# Side-chain substitutions in a minibinder for a Xenorhabdus protein

The target was a putative DNA binding protein from Xenorhabdus bovienii.

Target sequence: MNAQRLVAARKARRVSQQELGEALGINPEQAIGRISRYERGVSTPAYKIVRQIAKILNMPSWYFYTEDDDFAEQVLILYRENNPNRLLITKLQEQVQAQEYQEYTDALKEIQKIIGSLKNL

Starting binder sequence: SSEETSEELEQIVIAILKLLKEAIRLAKKGPSGEYVKEIKKKLARVVELKAEFERVDVLFKRAEAEEAAAAQ

Backbone model:
């Protein structure tokens, strides 16, 4: 798990380490310490705990396993859009002959369809 | 165990993300037929891994329920 993703997601939701730990069922006395260890990378939560963290912070659980910032941002935008054809396909479509373009467009649509289906991951 | 299946689920997610990153990188190189073939191969693998994730997730949920019942 990428510890900096946890810090960013928690702060974006304005959830304290205490609140997050309590929402995970950690004793109040241990909540800050346990979350702090996750965020410093001293302790790594198991995937099942990451799924619970993701639910509390309203993030897809796979987000916490992304290392490249640009990839994470791009995929998250595509994941959250109701129209998967929007920016990726439009920007990449403009430079190709029609027949090659159709196969390429189909591949891009499939990428976006798969990204939209990552909810249970 | 739920711990073992949790670890398997994690590895499947990591593998899916790696393949998606590679597919997007190839897509950014342009519409070459060779790149499109490779993209499709990677996406077919992602579909297989998603199916495996669903199978392992059923086992994980069963292991969790069994462990919770044993703890009562």
């Amino acid at each position: 798990m990428n510890a900096q993703r946890l810090v960013a997601a928690r702060k974006a939701r304005r959830v304290s380490q205490q609140e997050l730990g309590e929402a995970l069922g950690i004793n109040p006395e241990q909540a800050i310490g346990r979350i702090s260890r996750y965020e410093r990378g001293v302790s790594t939560p198991a995937y099942k705990i990451v799924r619970q963290i993701a639910k509390i912070l309203n993030m897809p659980s796979w987000y916490f396993y992304t290392e490249d910032d640009d990839f994470a941002e791009q995929v998250l935008i595509l994941y959250r859009e109701n129209n998967p054809n929007r920016l990726l396909i439009t920007k990449l479509q403009e430079q190709v002959q029609a027949q090659e373009y159709q196969e390429y467009t189909d591949a891009l649509k499939e990428i976006q369809k798969i990204i939209g289906s990552l909810k249970n991951l | 165990s739920s711990e073992e299946t949790s670890e398997e689920l994690e590895q499947i997610v990591i593998a899916i993300l790696k393949l998606l990153k590679e597919a997007i990188r190839l897509a950014k190189k342009g519409p070459s037929g060779e790149y499109v073939k490779e993209i499709k191969k990677k996406l077919a693998r992602v579909v297989e891994l998603k199916a495996e994730f669903e199978r392992v997730d059923v086992l994980f949920k069963r292991a969790e329920a069994e462990e919770a019942a044993a703890a009562q």

All structures and outcomes here were predicted by computer, and none was verified by experiment.

## Along the binder's first helix

The first candidate, p.Ser2Asp, left predicted binding unchanged relative to the reference, meaning the best design so far, which was still the starting binder. Ser2 had only grazed the target's Lys48, whereas aspartate formed a salt bridge with it. An ion pair so near the end of a chain may be too mobile to add much, and the substitution was not kept.

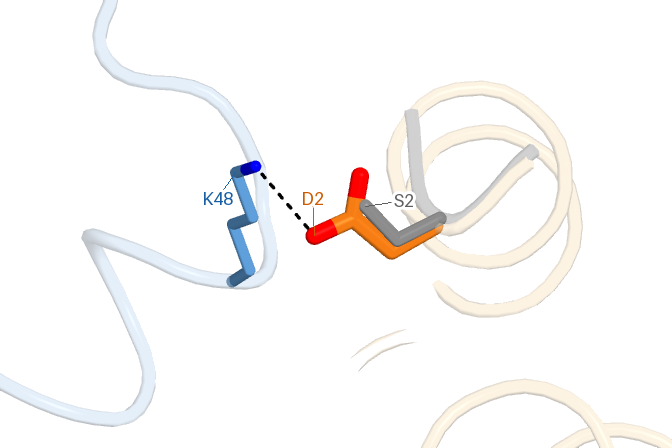
The p.Ser2Asp site, with the old side chain in gray, the new one in orange and the target's Lys48 in blue. Only one of the repeated predictions is pictured each time, with dashes for its possible hydrogen bonds; the discussion ignores those that don't recur across predictions.

With p.Lys21Glu + p.Ile24Phe, predicted binding was greatly improved, and this candidate became the reference. Lys21 had formed a salt bridge with the target's Asp68; glutamate instead hydrogen-bonded to the loop backbone at Glu67 and Asp68. Ile24 had rested on the target's Phe71 and Ile111, while phenylalanine left Ile111 and spread across Asp70, Phe71, Gln74, Leu88 and Ile89. The backbone bonds, the broader ring or both could explain the gain.

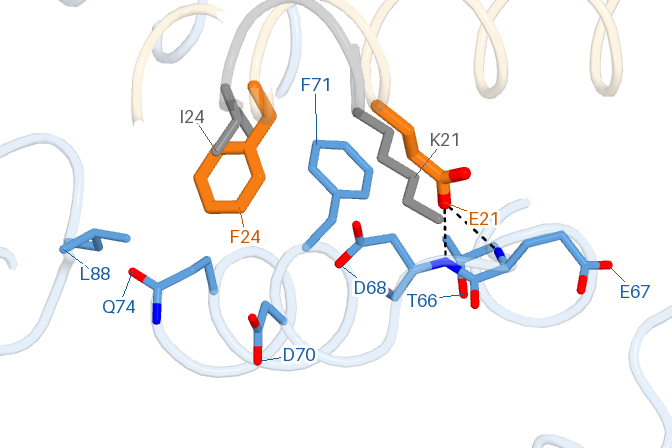
The p.Lys21Glu + p.Ile24Phe pair beside target residues including Glu67, Asp68, Phe71, Gln74 and Leu88.

The candidate p.Phe24Ile + p.Glu64Leu was predicted to be strongly deleterious. Isoleucine, back at position 24, reached only the target's Phe71. On the binder's second helix, leucine gave up Glu64's salt bridge to the target's Lys48 and found no stable partner. Either loss may have mattered.

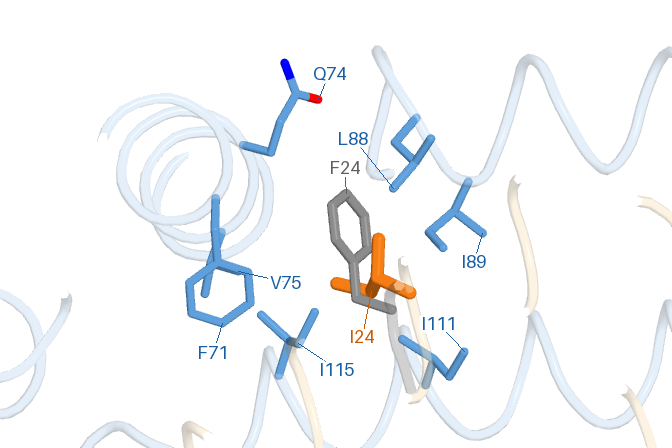
The p.Phe24Ile site among target residues including Phe71, Gln74, Leu88 and Ile89.

## Around the target's Tyr47, Lys48 and Arg51

For p.Ser6Leu + p.Lys40Phe, predicted binding was reduced. Leucine lay against the target's Tyr47, Lys48 and Arg51 but could not replace Ser6's hydrogen bond to the Lys48 backbone, and the binder's Leu9 came off Tyr47. Phe40 reached the target's Asp106, Ala107 and Glu110, where lysine had made almost no contact. The added packing may have been a poor trade because it set nonpolar groups against mostly charged ones.

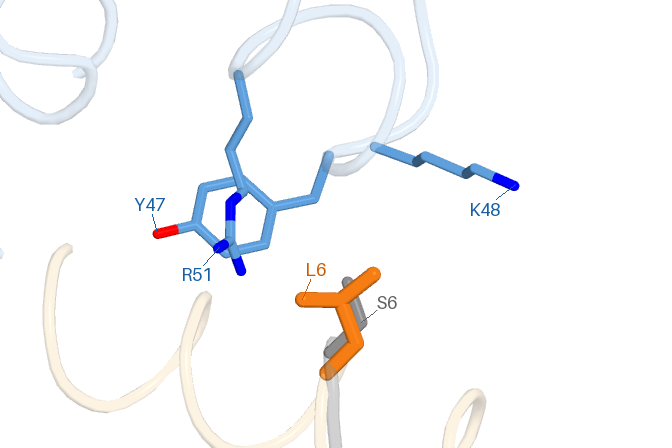
The p.Ser6Leu substitution next to the target's Tyr47, Lys48 and Arg51.

Introducing p.Ser6Ile + p.Glu10Val sharply reduced predicted binding. Both new side chains touched the target's Tyr47, but Ser6's hydrogen bond to the Lys48 backbone and Glu10's to the target's Tyr65 were gone, and the binder shifted. Those polar groups may have held the helix in register; isoleucine and valine also branch close to the backbone, which can make them awkward to fit.

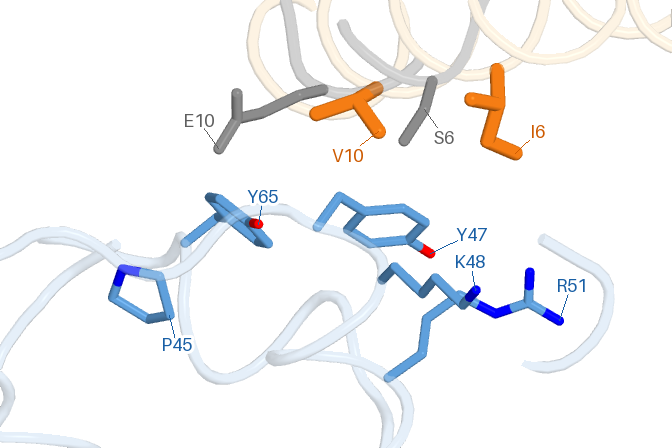
The p.Ser6Ile + p.Glu10Val pair with the target's Pro45, Tyr47, Lys48, Arg51 and Tyr65.

On the second helix, p.Lys50Ala + p.Phe53Tyr was predicted to be deleterious. Alanine lost the lysine's contact with the target's Ser117. Tyrosine stayed against the target's Leu121, as phenylalanine had, and added a hydrogen bond to Tyr47. A hydroxyl entering an interface has to shed water, so the new bond may not have repaid its cost.

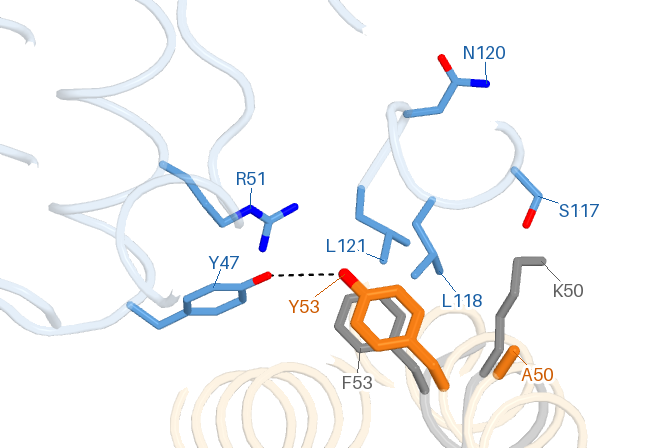
The p.Lys50Ala + p.Phe53Tyr pair facing target residues including Tyr47, Ser117 and Leu121.

The single substitution p.Asp57Ala greatly reduced predicted binding. Asp57 had formed a salt bridge with the target's Arg51, and alanine made no lasting contact. With no second substitution to confuse matters, this suggested that the ion pair was an important anchor for the second helix.

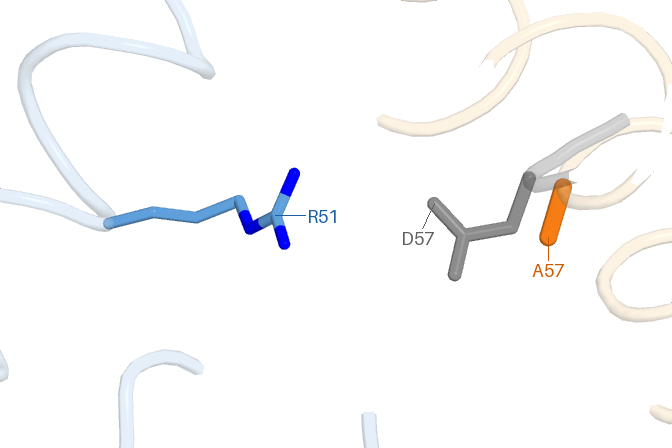
The p.Asp57Ala site opposite the target's Arg51.

## The target's aromatic patches and their polar neighbours

The pair p.Val13Tyr + p.Gly30Phe was predicted to be highly deleterious. Val13 had nestled among the target's Tyr47, Trp62 and Tyr65, while Gly30, in the binder's loop, had just brushed Tyr104. The candidate could not be placed reliably on the target, so its contacts were unknown. Tyrosine may have overfilled the valine's space, or the loop may have needed glycine's flexibility.

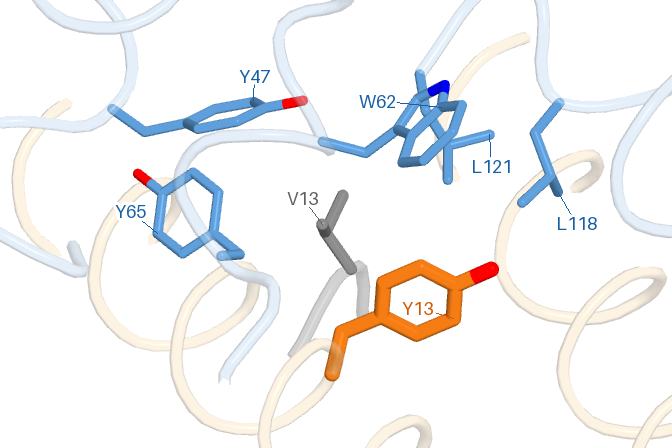
The p.Val13Tyr variant laid onto the earlier design's pose, near target residues including Tyr47, Trp62 and Tyr65.

With p.Pro31Met + p.Glu64Phe, predicted binding was much reduced. Pro31 had sat on the target's Tyr101 and Tyr104; methionine kept Tyr104 but exchanged Tyr101 for Val96. Phe64 lost the salt bridge to the target's Lys48 and gained nothing stable. Both candidates that removed Glu64 fared badly, hinting that its charge mattered, though neither changed it alone.

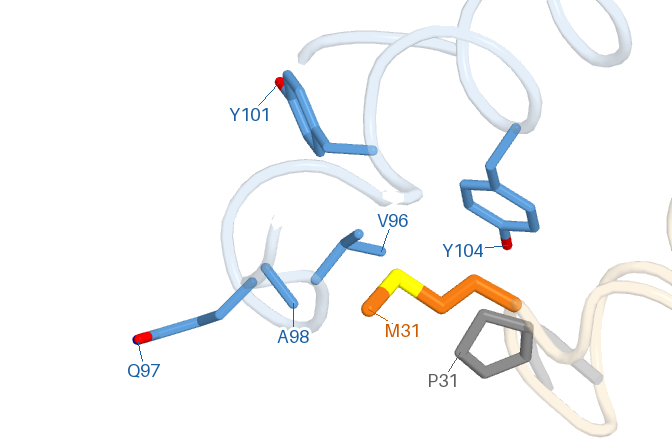
The p.Pro31Met site with target residues including Val96, Tyr101 and Tyr104.

The candidate p.Ser6Asp + p.Phe60Glu was predicted to be neutral and was set aside. Where serine had bonded to the backbone of the target's Lys48, aspartate bonded to that of both Tyr47 and Lys48 and lay against them. Position 60 only skimmed the target's Arg51 before and after. The extra bonding either added little or was offset by Glu60.

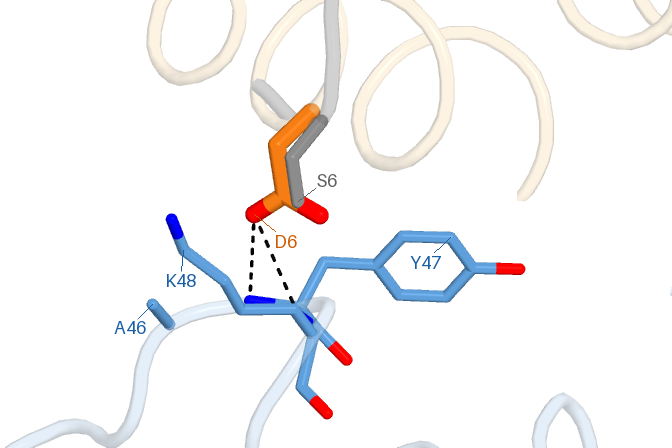
The p.Ser6Asp substitution beside the target's Ala46, Tyr47 and Lys48.

Combining p.Glu21Met + p.Ala23Leu reduced predicted binding by a wide margin. Methionine retained contact with the target's Phe71 but lost the backbone hydrogen bonds to Glu67 and Asp68. Leu23 settled on the target's Ile111, which alanine had scarcely reached, while the binder's Lys28 lost its salt bridge to Asp70. The new nonpolar contact apparently could not make up for the lost polar ones.

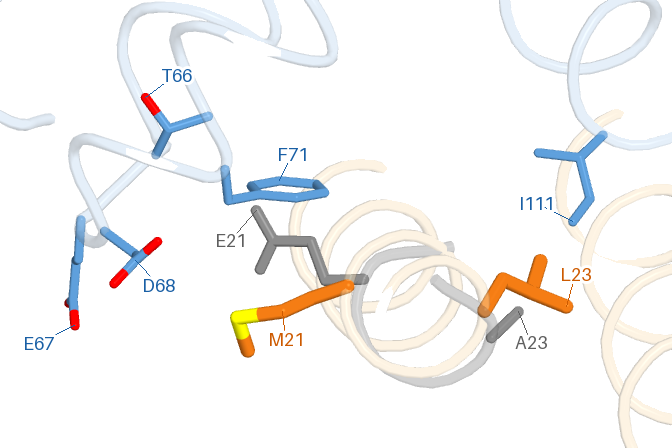
The p.Glu21Met + p.Ala23Leu pair with the target's Thr66, Glu67, Asp68, Phe71 and Ile111.

The substitutions p.Pro31Asn + p.Lys50Met were predicted to be deleterious. Asparagine touched the target's Tyr104 but no longer Tyr101, and methionine met the target's Ser117 just as lysine had. The binder's Lys28 also left the target's Leu88. Proline's ring packs well on aromatic faces, so its removal was a plausible, though unproven, cause.

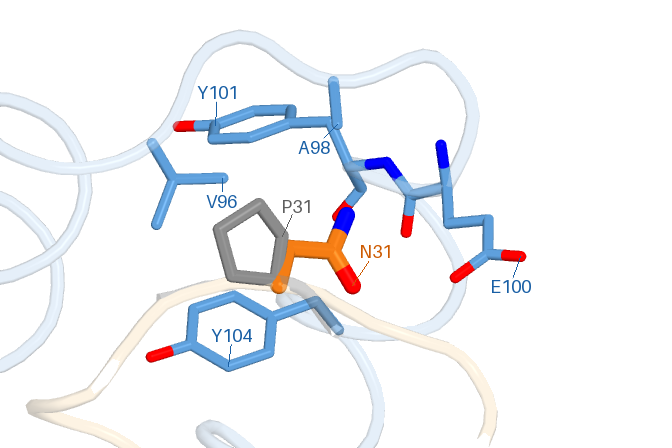
The p.Pro31Asn site near target residues including Tyr101 and Tyr104.

## The target's backbone at Tyr47 and Lys48

The pair p.Ser6Asp + p.Lys50Ala was predicted to be beneficial, and both substitutions entered the reference. Aspartate again extended serine's hydrogen bonding to the backbone of both Tyr47 and Lys48, while alanine gave up the target's Ser117. A carboxylate suits the start of a target helix like this one, where backbone NH groups tend to lack partners. The binder's Phe60, replaced in the earlier Asp6 candidate, now leaned on Lys48. Each substitution had done less well with another partner, so neither could take sole credit.

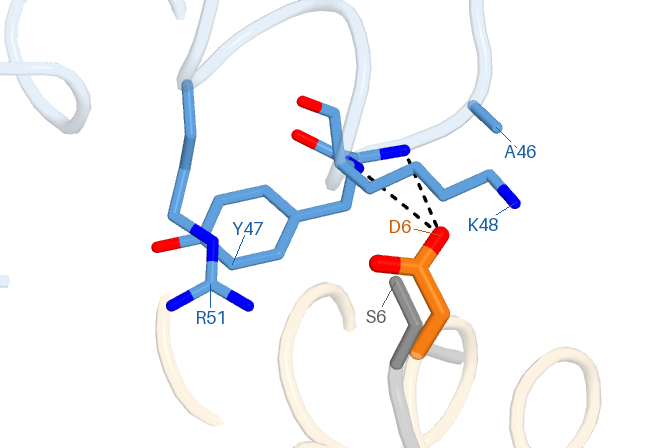
The p.Ser6Asp substitution with the target's Ala46, Tyr47, Lys48 and Arg51.

For p.Asp6His + p.Phe53Tyr, predicted binding was severely reduced. Asp6 had held the target's backbone, and Phe53 had contacted the target's Tyr47 and Leu121, but no trustworthy arrangement emerged for the candidate. Histidine, bulkier and without a negative charge, may have fitted poorly. Tyr53 was also suspect, having now appeared in two unfavorable pairs.

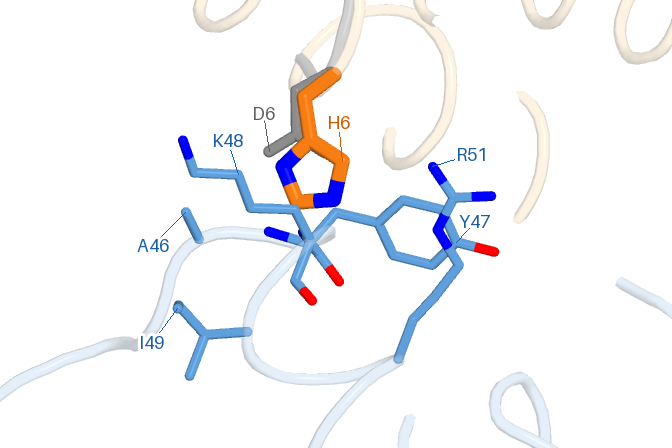
The p.Asp6His variant laid onto the earlier design's pose, beside target residues including Tyr47, Lys48 and Arg51.

On its own, p.Asp6Tyr was predicted to be strongly deleterious. Tyrosine lost the backbone hydrogen bonds and lay against the target's Arg51 instead. The binder moved, its Leu9 leaving the target's Tyr47 and its Glu10 leaving Tyr65. This was the most direct sign that position 6 favored a small hydrogen-bonding side chain.

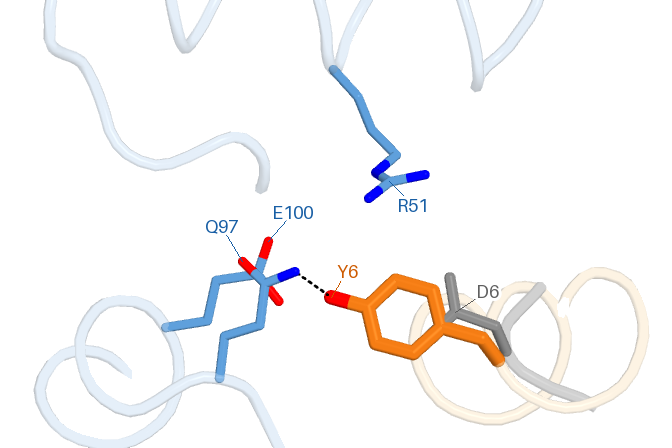
The p.Asp6Tyr site, with the old binder laid onto the new pose and the target's Arg51, Gln97 and Glu100 drawn.

## The nonpolar surface around the target's Trp62 and Ile111

With p.Ala27Leu + p.Pro31Asn, predicted binding was unchanged, and the reference stood. The backbone of Ala27 had hydrogen-bonded to the target's Tyr104; leucine instead packed against Tyr104, Leu108 and Ile111. Asn31 kept neither of proline's tyrosine contacts. A gain at one position may have balanced a loss at the other.

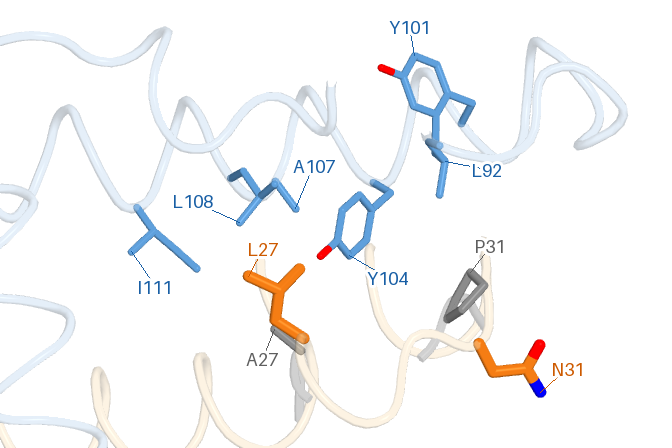
The p.Ala27Leu + p.Pro31Asn pair among target residues including Tyr101, Tyr104, Leu108 and Ile111.

The single substitution p.Leu17Val improved predicted binding and was carried forward. Leucine had contacted the target's Trp62, Thr66 and Phe71; valine kept Trp62 and Thr66 and traded Phe71 for Tyr65. The binder's Leu20 also reached Trp62, and its Glu21 reached Thr66. The shorter side chain seemingly let its neighbours settle closer.

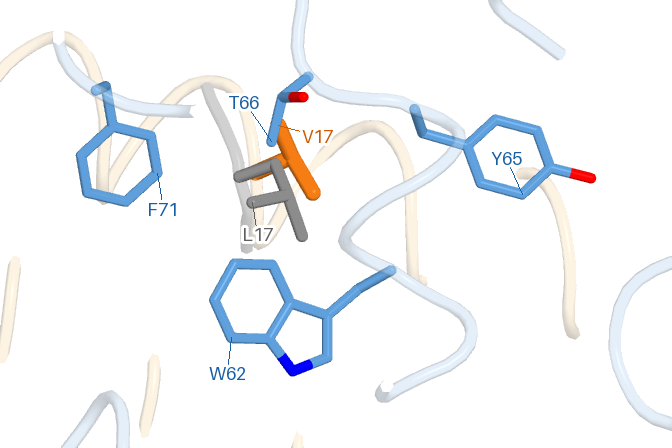
The p.Leu17Val site against the target's Trp62, Tyr65, Thr66 and Phe71.

The candidate p.Ile16Ala + p.Ala23Tyr was predicted to be very deleterious. Ala16 lost isoleucine's faint contacts with the target's Leu118 and Leu121, and Tyr23 pressed on Ile111, which alanine had only grazed. The binder shifted, separating its Leu20, Phe24 and Arg25 from the target's Trp62, Leu88 and Asp68, respectively. Bulk at position 23 may have acted as a wedge, consistent with the earlier Leu23 candidate.

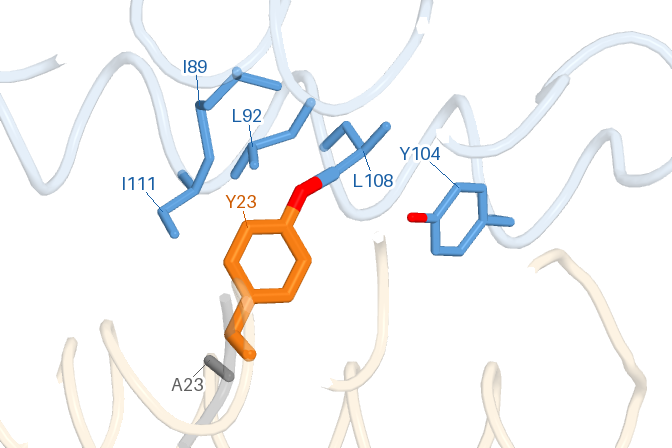
The p.Ala23Tyr substitution near the target's Ile89, Leu92, Tyr104, Leu108 and Ile111.

The substitution p.Leu20Val was predicted to be neutral and was not retained. Valine kept leucine's contact with the target's Phe71 but lost Trp62, while the binder's Phe24 picked up the target's Ile89. These small packing changes may have cancelled out.

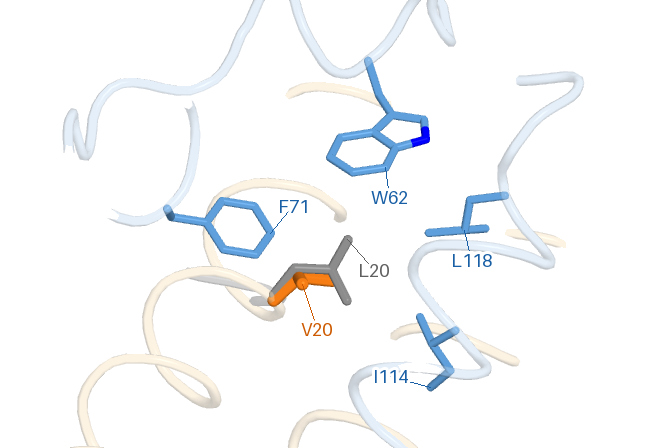
The p.Leu20Val site with the target's Trp62, Phe71, Ile114 and Leu118.

## The interface as a whole

The best design carried p.Ser6Asp + p.Leu17Val + p.Lys21Glu + p.Ile24Phe + p.Lys50Ala. Its predicted binding was greatly improved over the start, and its interface was modelled with confidence.

Final binder sequence: SSEETDEELEQIVIAIVKLLEEAFRLAKKGPSGEYVKEIKKKLARVVELAAEFERVDVLFKRAEAEEAAAAQ

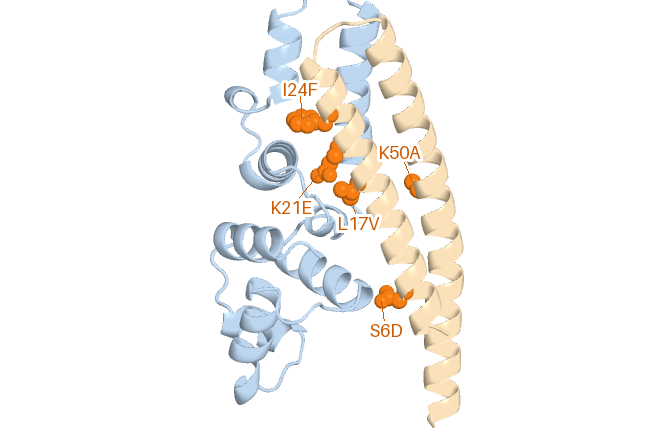
The final complex, with the target in pale blue, the binder in pale orange and side chains that differ from the start as orange spheres.

The predictions favored a closely fitted nonpolar core on the binder's first helix. Valines at 13 and 17 lay against the target's Trp62 and Tyr65, leucine or valine served at 20, and phenylalanine at 24 spanned the target's Phe71 and Leu88. In the binder's loop, Pro31 rested on the target's Tyr101 and Tyr104, and no candidate replacing it came out ahead.

Around that core, they favored polar side chains with specific partners: aspartate at 6 for the target's Tyr47 and Lys48 backbone, glutamate at 10 for Tyr65, glutamate at 21 for the Glu67 and Asp68 backbone, and aspartate at 57 for Arg51. Single substitutions supported the choices at 6, 17 and 57, while the other preferences were inferred from pairs. A long side chain at 50 appeared dispensable.

The predictions went against candidates that swapped those polar anchors or Glu64 for nonpolar residues, added bulk at 13, 23 or 30, or placed tyrosine at 53. Overall, they favored side chains that fitted the available space and hydrogen-bonded to the target's backbone over those that simply offered more nonpolar surface.